Side-chain preferences of a minibinder against a DUF4926 domain-containing protein

The starting design is a helical minibinder of 67 residues that rests its second and third helices against a surface made largely of strands. That surface belongs to the target, a bacterial DUF4926 domain-containing protein.

Target sequence: MHTINLTRRKGDRRKIYRNFVTAYPLSLVRNMIPELDRVILTTNIPEYGLEKGDMGTVVLVHQGGKGYEVEFITLDGETVAIVSLFAAQVRPISSREIAHARVIN

Starting design: MSFIDRMKKESSKSPKLQKMFKLFARVLRALMRAAANAKSKENKKHYQDAYKMIAKRFYEIVKEELQ

The two are predicted to dock like this:
């Protein structure tokens, strides 16, 4: 788990995040989601008010696609959260998906 | 000149990098604000570490692209 509760959670989770600093050449990973691509959450992240189905943008690819740093913003451009996620916690958008708006709270 | 300002100048050399710069700059600024507003030393350090990691990765992307 790489989601950061910024109000005093610490310890081993931060060490786990450090494991994602290793960079791979993007051209060598066929299943990797590239930086700037959009992704969909496959799980809830309650401490940020994020839900399965929410859309974010990949900011950083960790370890050749084993994880991602993902930014979630409101439609008017305000950052809601920047979270480190395992690859299983996101999926790429599909070619026939239509965007759906959810009010964050 | 700040890191973000230097990256803006380098990123202007490529349309791909210009798009990436807009996103990375927003993220890095959000992390700076979170670090400045952090209520504990542990949270502040976490935001600062995230900043360093993402900044380093973007710097590497810029150098690889402009090589």
């Amino acid at each position: 788990m790489h989601t950061i509760n910024l109000t005093r959670r610490k310890g081993d989770r931060r060490k786990i995040y450090r494991n994602f600093v290793t960079a791979y050449p993007l051209s060598l990973v066929r299943n990797m989601i590239p930086e700037l691509d959009r992704v969909i959450l496959t799980t809830n992240i309650p401490e940020y008010g994020l839900e399965k189905g929410d859309m974010g943008t990949v900011v950083l690819v960790h370890q050749g696609g084993k994880g991602y740093e993902v930014e979630f913003i409101t439609l008017d451009g305000e950052t809601v959260a920047i979270v480190s996620l395992f690859a299983a916690q996101v999926r790429p958008i599909s070619s026939r998906e239509i965007a759906h708006a959810r009010v964050i709270n | 000149m700040s890191f973000i300002d230097r990256m803006k100048k380098e990123s202007s050399k490529s349309p791909k990098l210009q798009k990436m710069f807009k996103l990375f700059a927003r993220v890095l600024r959000a992390l700076m604000r979170a670090a400045a507003n952090a209520k504990s030393k542990e949270n502040k350090k976490h935001y600062q570490d995230a900043y360093k990691m993402i900044a380093k990765r973007f710097y590497e992307i810029v150098k690889e692209e402009l090589q």

All structures, and all judgements of whether a change helps or harms binding, are computed rather than measured.

On the binder's second helix, L23 lies against target residues L36, T57 and V59, while R26 forms a salt bridge with target E71. Further along, binder V27 meets target E71 and I82, binder A30 meets target T79, and binder L31 meets target I82. The third helix contributes R57, which pairs with target E35 and leans on target L60. Each mutant is made from, and compared with, the best design so far, called the baseline.

The first mutant changes R to K at position 26 and N to S at position 43, and it is predicted to bind more loosely than the baseline. It cannot be placed on the target with confidence, so its contacts are unknown. In the baseline, binder N43 has no stable partner, which points suspicion at the salt bridge between binder R26 and target E71. Lysine keeps the charge but lacks the reach and forked hydrogen-bonding group of arginine, although the two changes are not separated here.

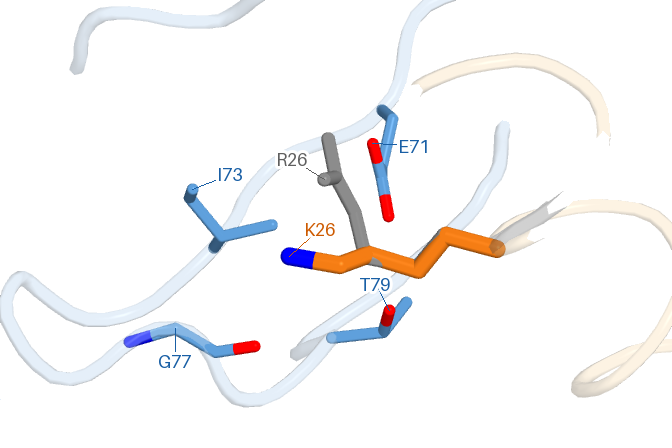
R to K at position 26, overlaid on the baseline pose, with the old side chain in gray, the new one in orange and target residues E71, I73, G77 and T79 in blue. Dashes in these pictures mark polar contacts in a single prediction; the text follows the consensus of the predictions, so the two can differ.

Changing L to I at position 23 together with R to L at position 26 is expected to leave the binder holding the target less tightly. No reliable bound arrangement emerges. Leucine at 26 cannot pair with the charge of target E71, and isoleucine at 23, branching close to the backbone, may fit differently against target L36, T57 and V59. Either change could be responsible.

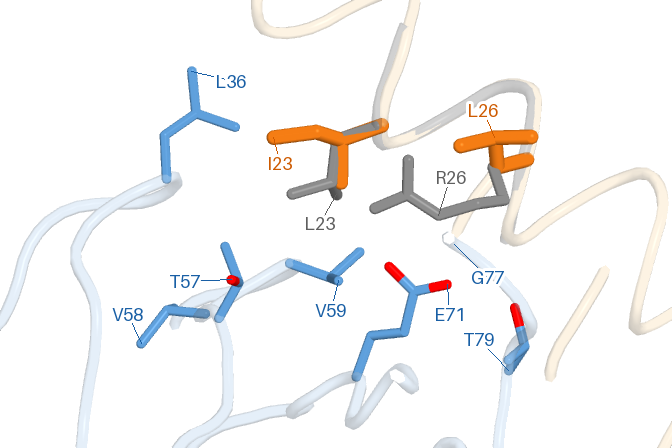
L to I at position 23 and R to L at position 26, overlaid on the baseline pose near target L36, T57, V59 and E71.

For N to Q at position 43 with R to M at position 57, the prediction is far worse binding. The mutant's position on the target is uncertain. Methionine could in principle imitate the hydrocarbon stem of binder R57 against target L60, but it offers no charge to target E35, and the missing salt bridge is a plausible cause.

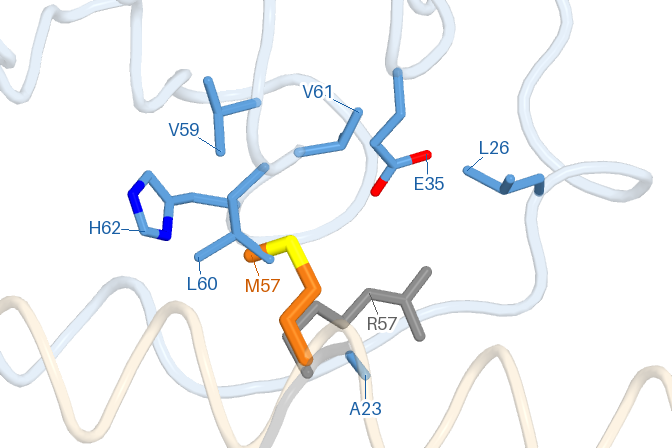
R to M at position 57, overlaid on the baseline pose near target E35, V59, L60 and H62.

The mutant with N to Y at position 43 and R to Y at position 57 is computed to have sharply lower affinity. It too lacks a dependable pose. Tyrosine is large and can donate a hydrogen bond, but its rigid, neutral ring seems a poor substitute for a flexible cation that reaches both E35 and L60 of the target.

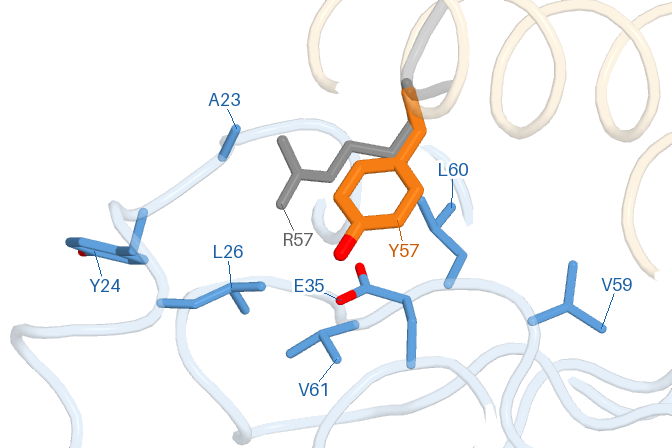
R to Y at position 57, overlaid on the baseline pose near target E35, V59, L60 and V61.

Predicted affinity after changing Y to L at position 47 and R to Y at position 57 stands far below that of the baseline. Binder Y47 has no persistent target contact beforehand, and the mutant cannot be docked convincingly. Three mutants with different accompanying changes now share the loss of binder R57 and a large decline, which implicates the arginine even though none removes it alone.

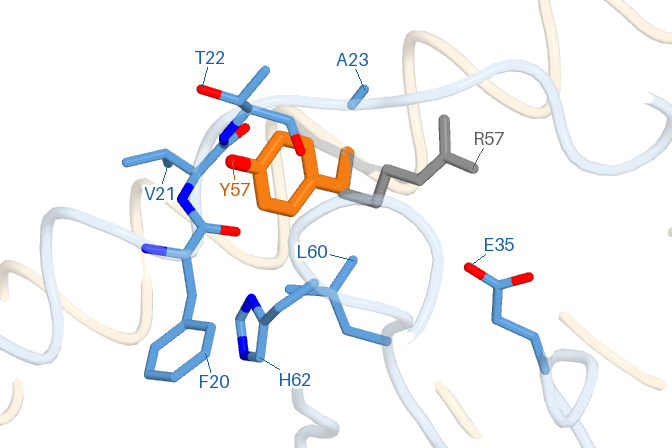
R to Y at position 57, overlaid on the baseline pose near target A23, E35, L60 and H62.

The next mutant combines F to Y at position 24 with L to I at position 31, and it is predicted to bind more tightly than the baseline. Binder F24 only grazes target E35 and V59, whereas Y24 settles against target L36. Binder position 31 touches target I82 with either side chain. The pose shifts, and binder R57 adds close packing against target E35. The tyrosine hydroxyl may suit this partly polar border of the hydrophobic patch, but the gain cannot be assigned to one change. Both are carried into the new baseline.

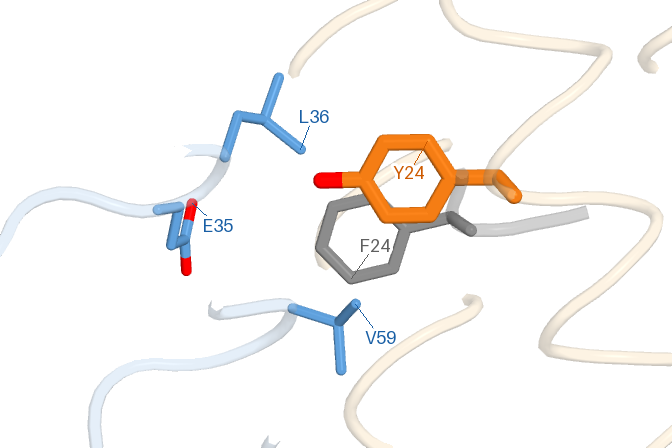
F to Y at position 24, with target E35, L36 and V59.

Changing V to M at position 27 is expected to leave the binder far more weakly attached. In the baseline, this valine nestles among target V59, E71 and I82, in the middle of the interface; with methionine, no trustworthy pose is found. The space probably accommodates a compact side chain, and a longer one may hold the helix away from the strands.

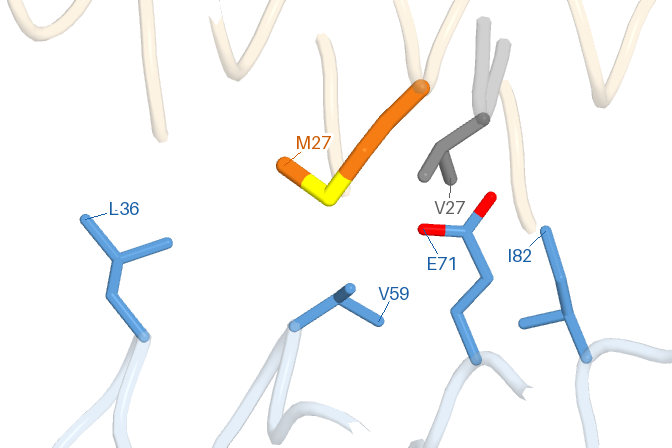
V to M at position 27, with target L36, V59, E71 and I82.

For V to K at position 27, the computed verdict is far worse binding. Lysine might seem a natural partner for target E71, yet the mutant has no well-defined placement. Its charge would have to sit beside the hydrophobic V59 and I82 of the target, and E71 is already paired with binder R26. Since neutral methionine also fares badly, excess length is the simplest shared explanation.

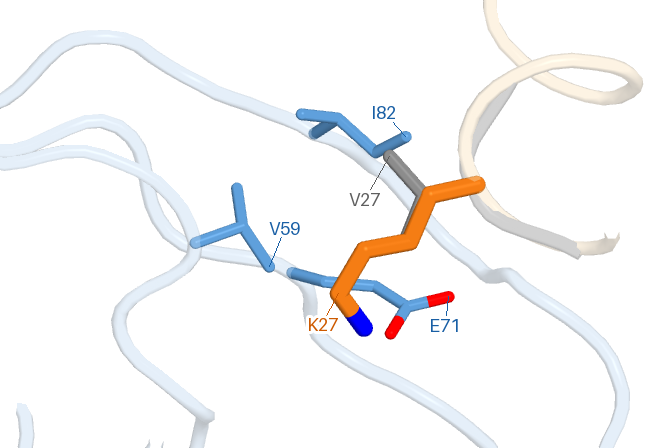
V to K at position 27, overlaid on the baseline pose near target V59, E71 and I82.

The change of I to S at position 54 is modelled as strongly lowering affinity. Binder I54, on the third helix, rests against target L60 in the baseline, while the serine mutant yields no credible complex. A small polar side chain is unlikely to cover that leucine as well, and it may also weaken the packing between the binder's own helices.

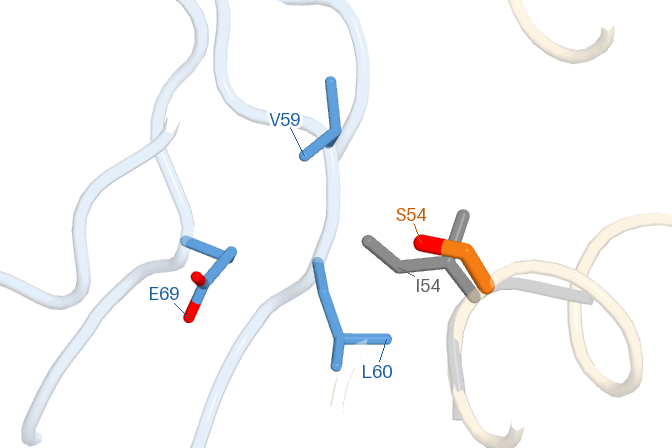
I to S at position 54, overlaid on the baseline pose near target V59, L60 and E69.

Predicted affinity after changing A to F at position 34 stands far above that of the baseline. The alanine makes no lasting contact, but the phenylalanine reaches target T79, A81 and I82. Its ring apparently extends the buried surface by another turn of the second helix, covering a patch that a methyl group cannot reach. As the only change, it accounts for the gain, and this mutant becomes the baseline.

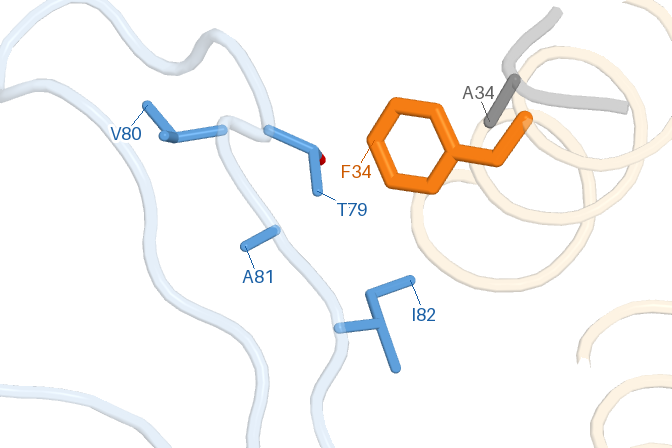
A to F at position 34, with target T79, V80, A81 and I82.

Another mutant pairs L to A at position 23 with Y to R at position 24, and it is predicted to be a much looser binder than the baseline. Beforehand, both binder residues lie against target L36, and Y24 also forms a hydrogen bond to the backbone of target V59. Afterwards the binding mode is unresolved. Trimming one side chain and charging the other probably strips the hydrophobic cover from target L36, though the share of each change is unknown.

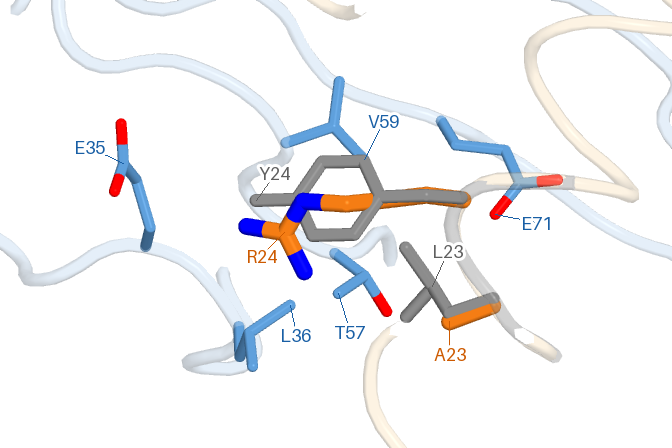
L to A at position 23 and Y to R at position 24, overlaid on the baseline pose near target E35, L36, T57 and V59.

Changing L to F at position 23 and I to L at position 31 is expected to tighten binding. In the baseline, binder L23 reaches only target L36, whereas F23 spans target L36, T57 and V59. Binder I54 also gains a contact with target V59. Position 31 returns to its original leucine and still meets target I82. The broader reach of the aromatic ring is the more visible explanation, but the effects are not isolated. Both changes pass into the baseline.

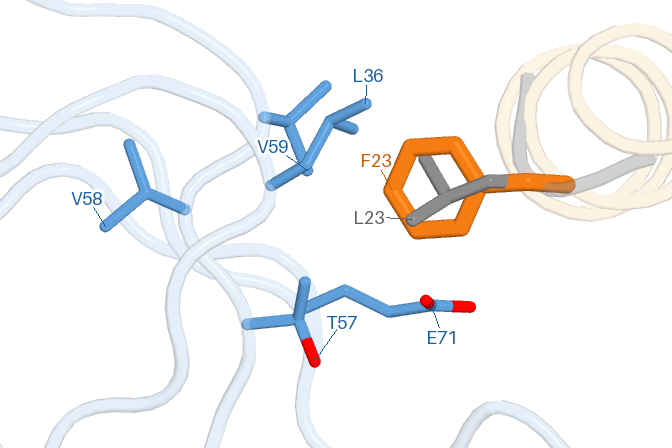
L to F at position 23, with target L36, T57, V58, V59 and E71.

For F to S at position 34 with D to K at position 49, the prediction is much worse binding. Serine retains none of the ring's contacts with target T79, A81 and I82, and binder position 49 has no regular partner in either form. The binder shifts: its Y47 gains a hydrogen bond to target Y48, but its Y24 leaves target L36 and its R57 leaves target L60. Given the earlier gain from phenylalanine alone, losing the ring is the likely cause.

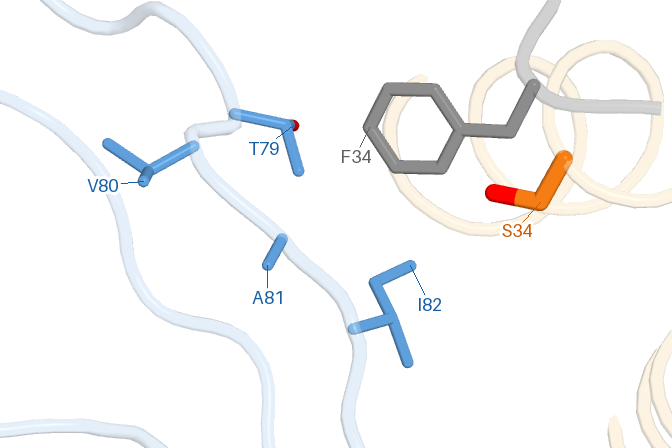
F to S at position 34, with target T79, V80, A81 and I82.

The change of R to H at position 26 is computed to reduce affinity greatly. The baseline arginine forms a salt bridge with target E71 and lies along target I73. Histidine instead makes hydrogen bonds to target E71 and T79, the pose moves, and binder V27 loses its packing against target E71 and I82. A shorter, mostly neutral side chain seems unable to hold the helix in the same place, in keeping with the mutants that carry lysine or leucine here.

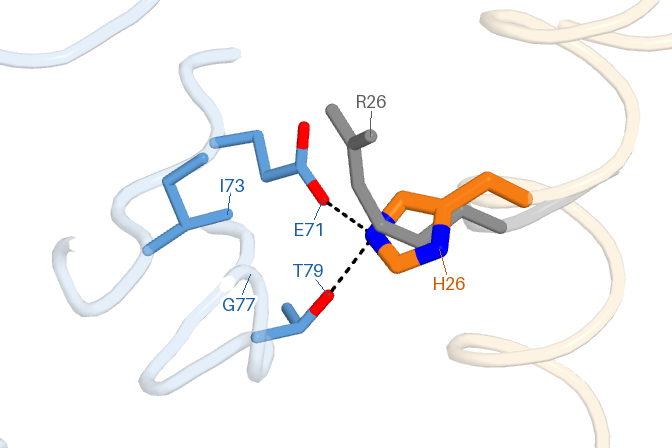
R to H at position 26, with target E71, I73, G77 and T79.

Predicted affinity after changing N to Y at position 43 stands about level with that of the baseline. The asparagine has no consistent target contact, and the tyrosine merely brushes target Y48, so the change is not kept. Its neutrality here supports the view that the earlier mutant with tyrosines at 43 and 57 suffers mainly from losing binder R57.

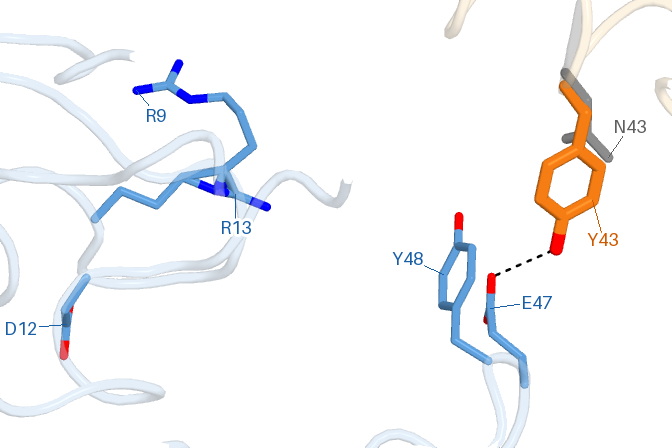
N to Y at position 43, with target R9, D12, R13, E47 and Y48.

A mutant with A to L at position 50 and A to G at position 55 is predicted to bind about as tightly as the baseline. Binder L50 presses against target E69, which the alanine only skims, and binder M20 gains a contact with target L36. Position 55 makes no sustained contact before or after. The added contacts bring no evident benefit; perhaps leucine gains little beside a carboxylate, or glycine offsets a gain by loosening the helix. Neither change is retained.

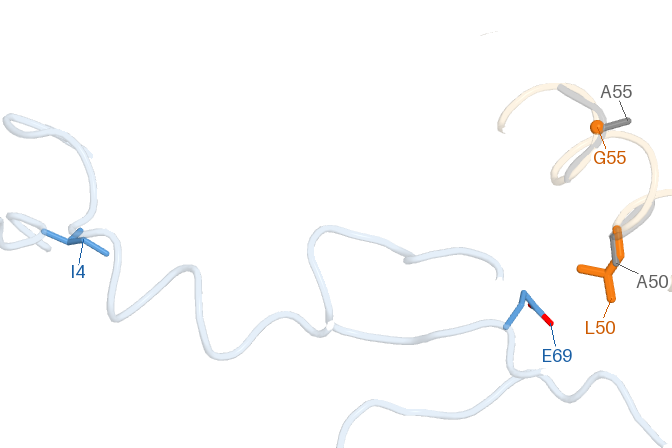
A to L at position 50 and A to G at position 55, with target I4 and E69.

The best design overall is therefore the baseline carrying L to F at position 23, F to Y at position 24 and A to F at position 34, with leucine restored at position 31. It is predicted to bind far better than the starting design, and its interface is modelled with confidence.

Final design: MSFIDRMKKESSKSPKLQKMFKFYARVLRALMRFAANAKSKENKKHYQDAYKMIAKRFYEIVKEELQ

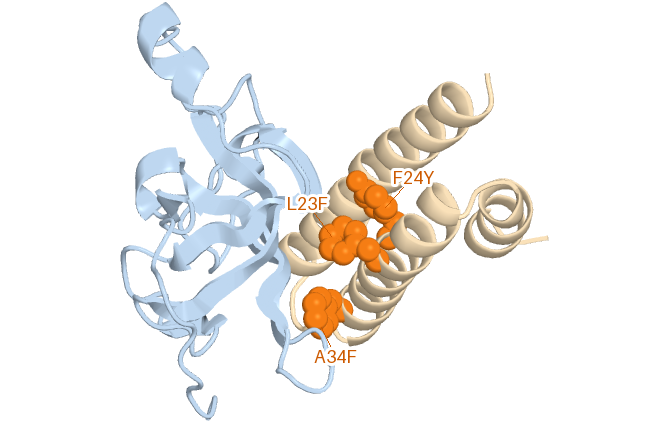
The whole final complex, with the target in pale blue, the binder in pale orange and the side chains that differ from the start as orange spheres.

Against this target, the predictions favor a second helix with aromatic side chains at both ends of its contact face and compact ones between them. At one end, binder F23 covers target L36, T57 and V59, with binder Y24 joining it on L36. At the other, binder F34 covers target T79, A81 and I82 and gives the clearest single gain. In the middle, binder position 27 is best served, among the residues tried, by a small hydrophobic valine, while binder A30 and L31 rest on target T79 and I82 respectively. On the third helix, binder M53 and I54 provide hydrophobic cover for target L60. Two arginines complete the interface, binder R26 pairing with target E71 and binder R57 with target E35.

The predictions disfavor replacing either arginine, placing a long side chain at binder position 27, putting a small polar residue at 34 or 54, or giving up the hydrophobic pair at 23 and 24. Extra bulk at the peripheral positions 43 and 50 brings no predicted advantage in these mutants, which suggests that larger side chains are most useful where there is both room for them and uncharged target surface to cover.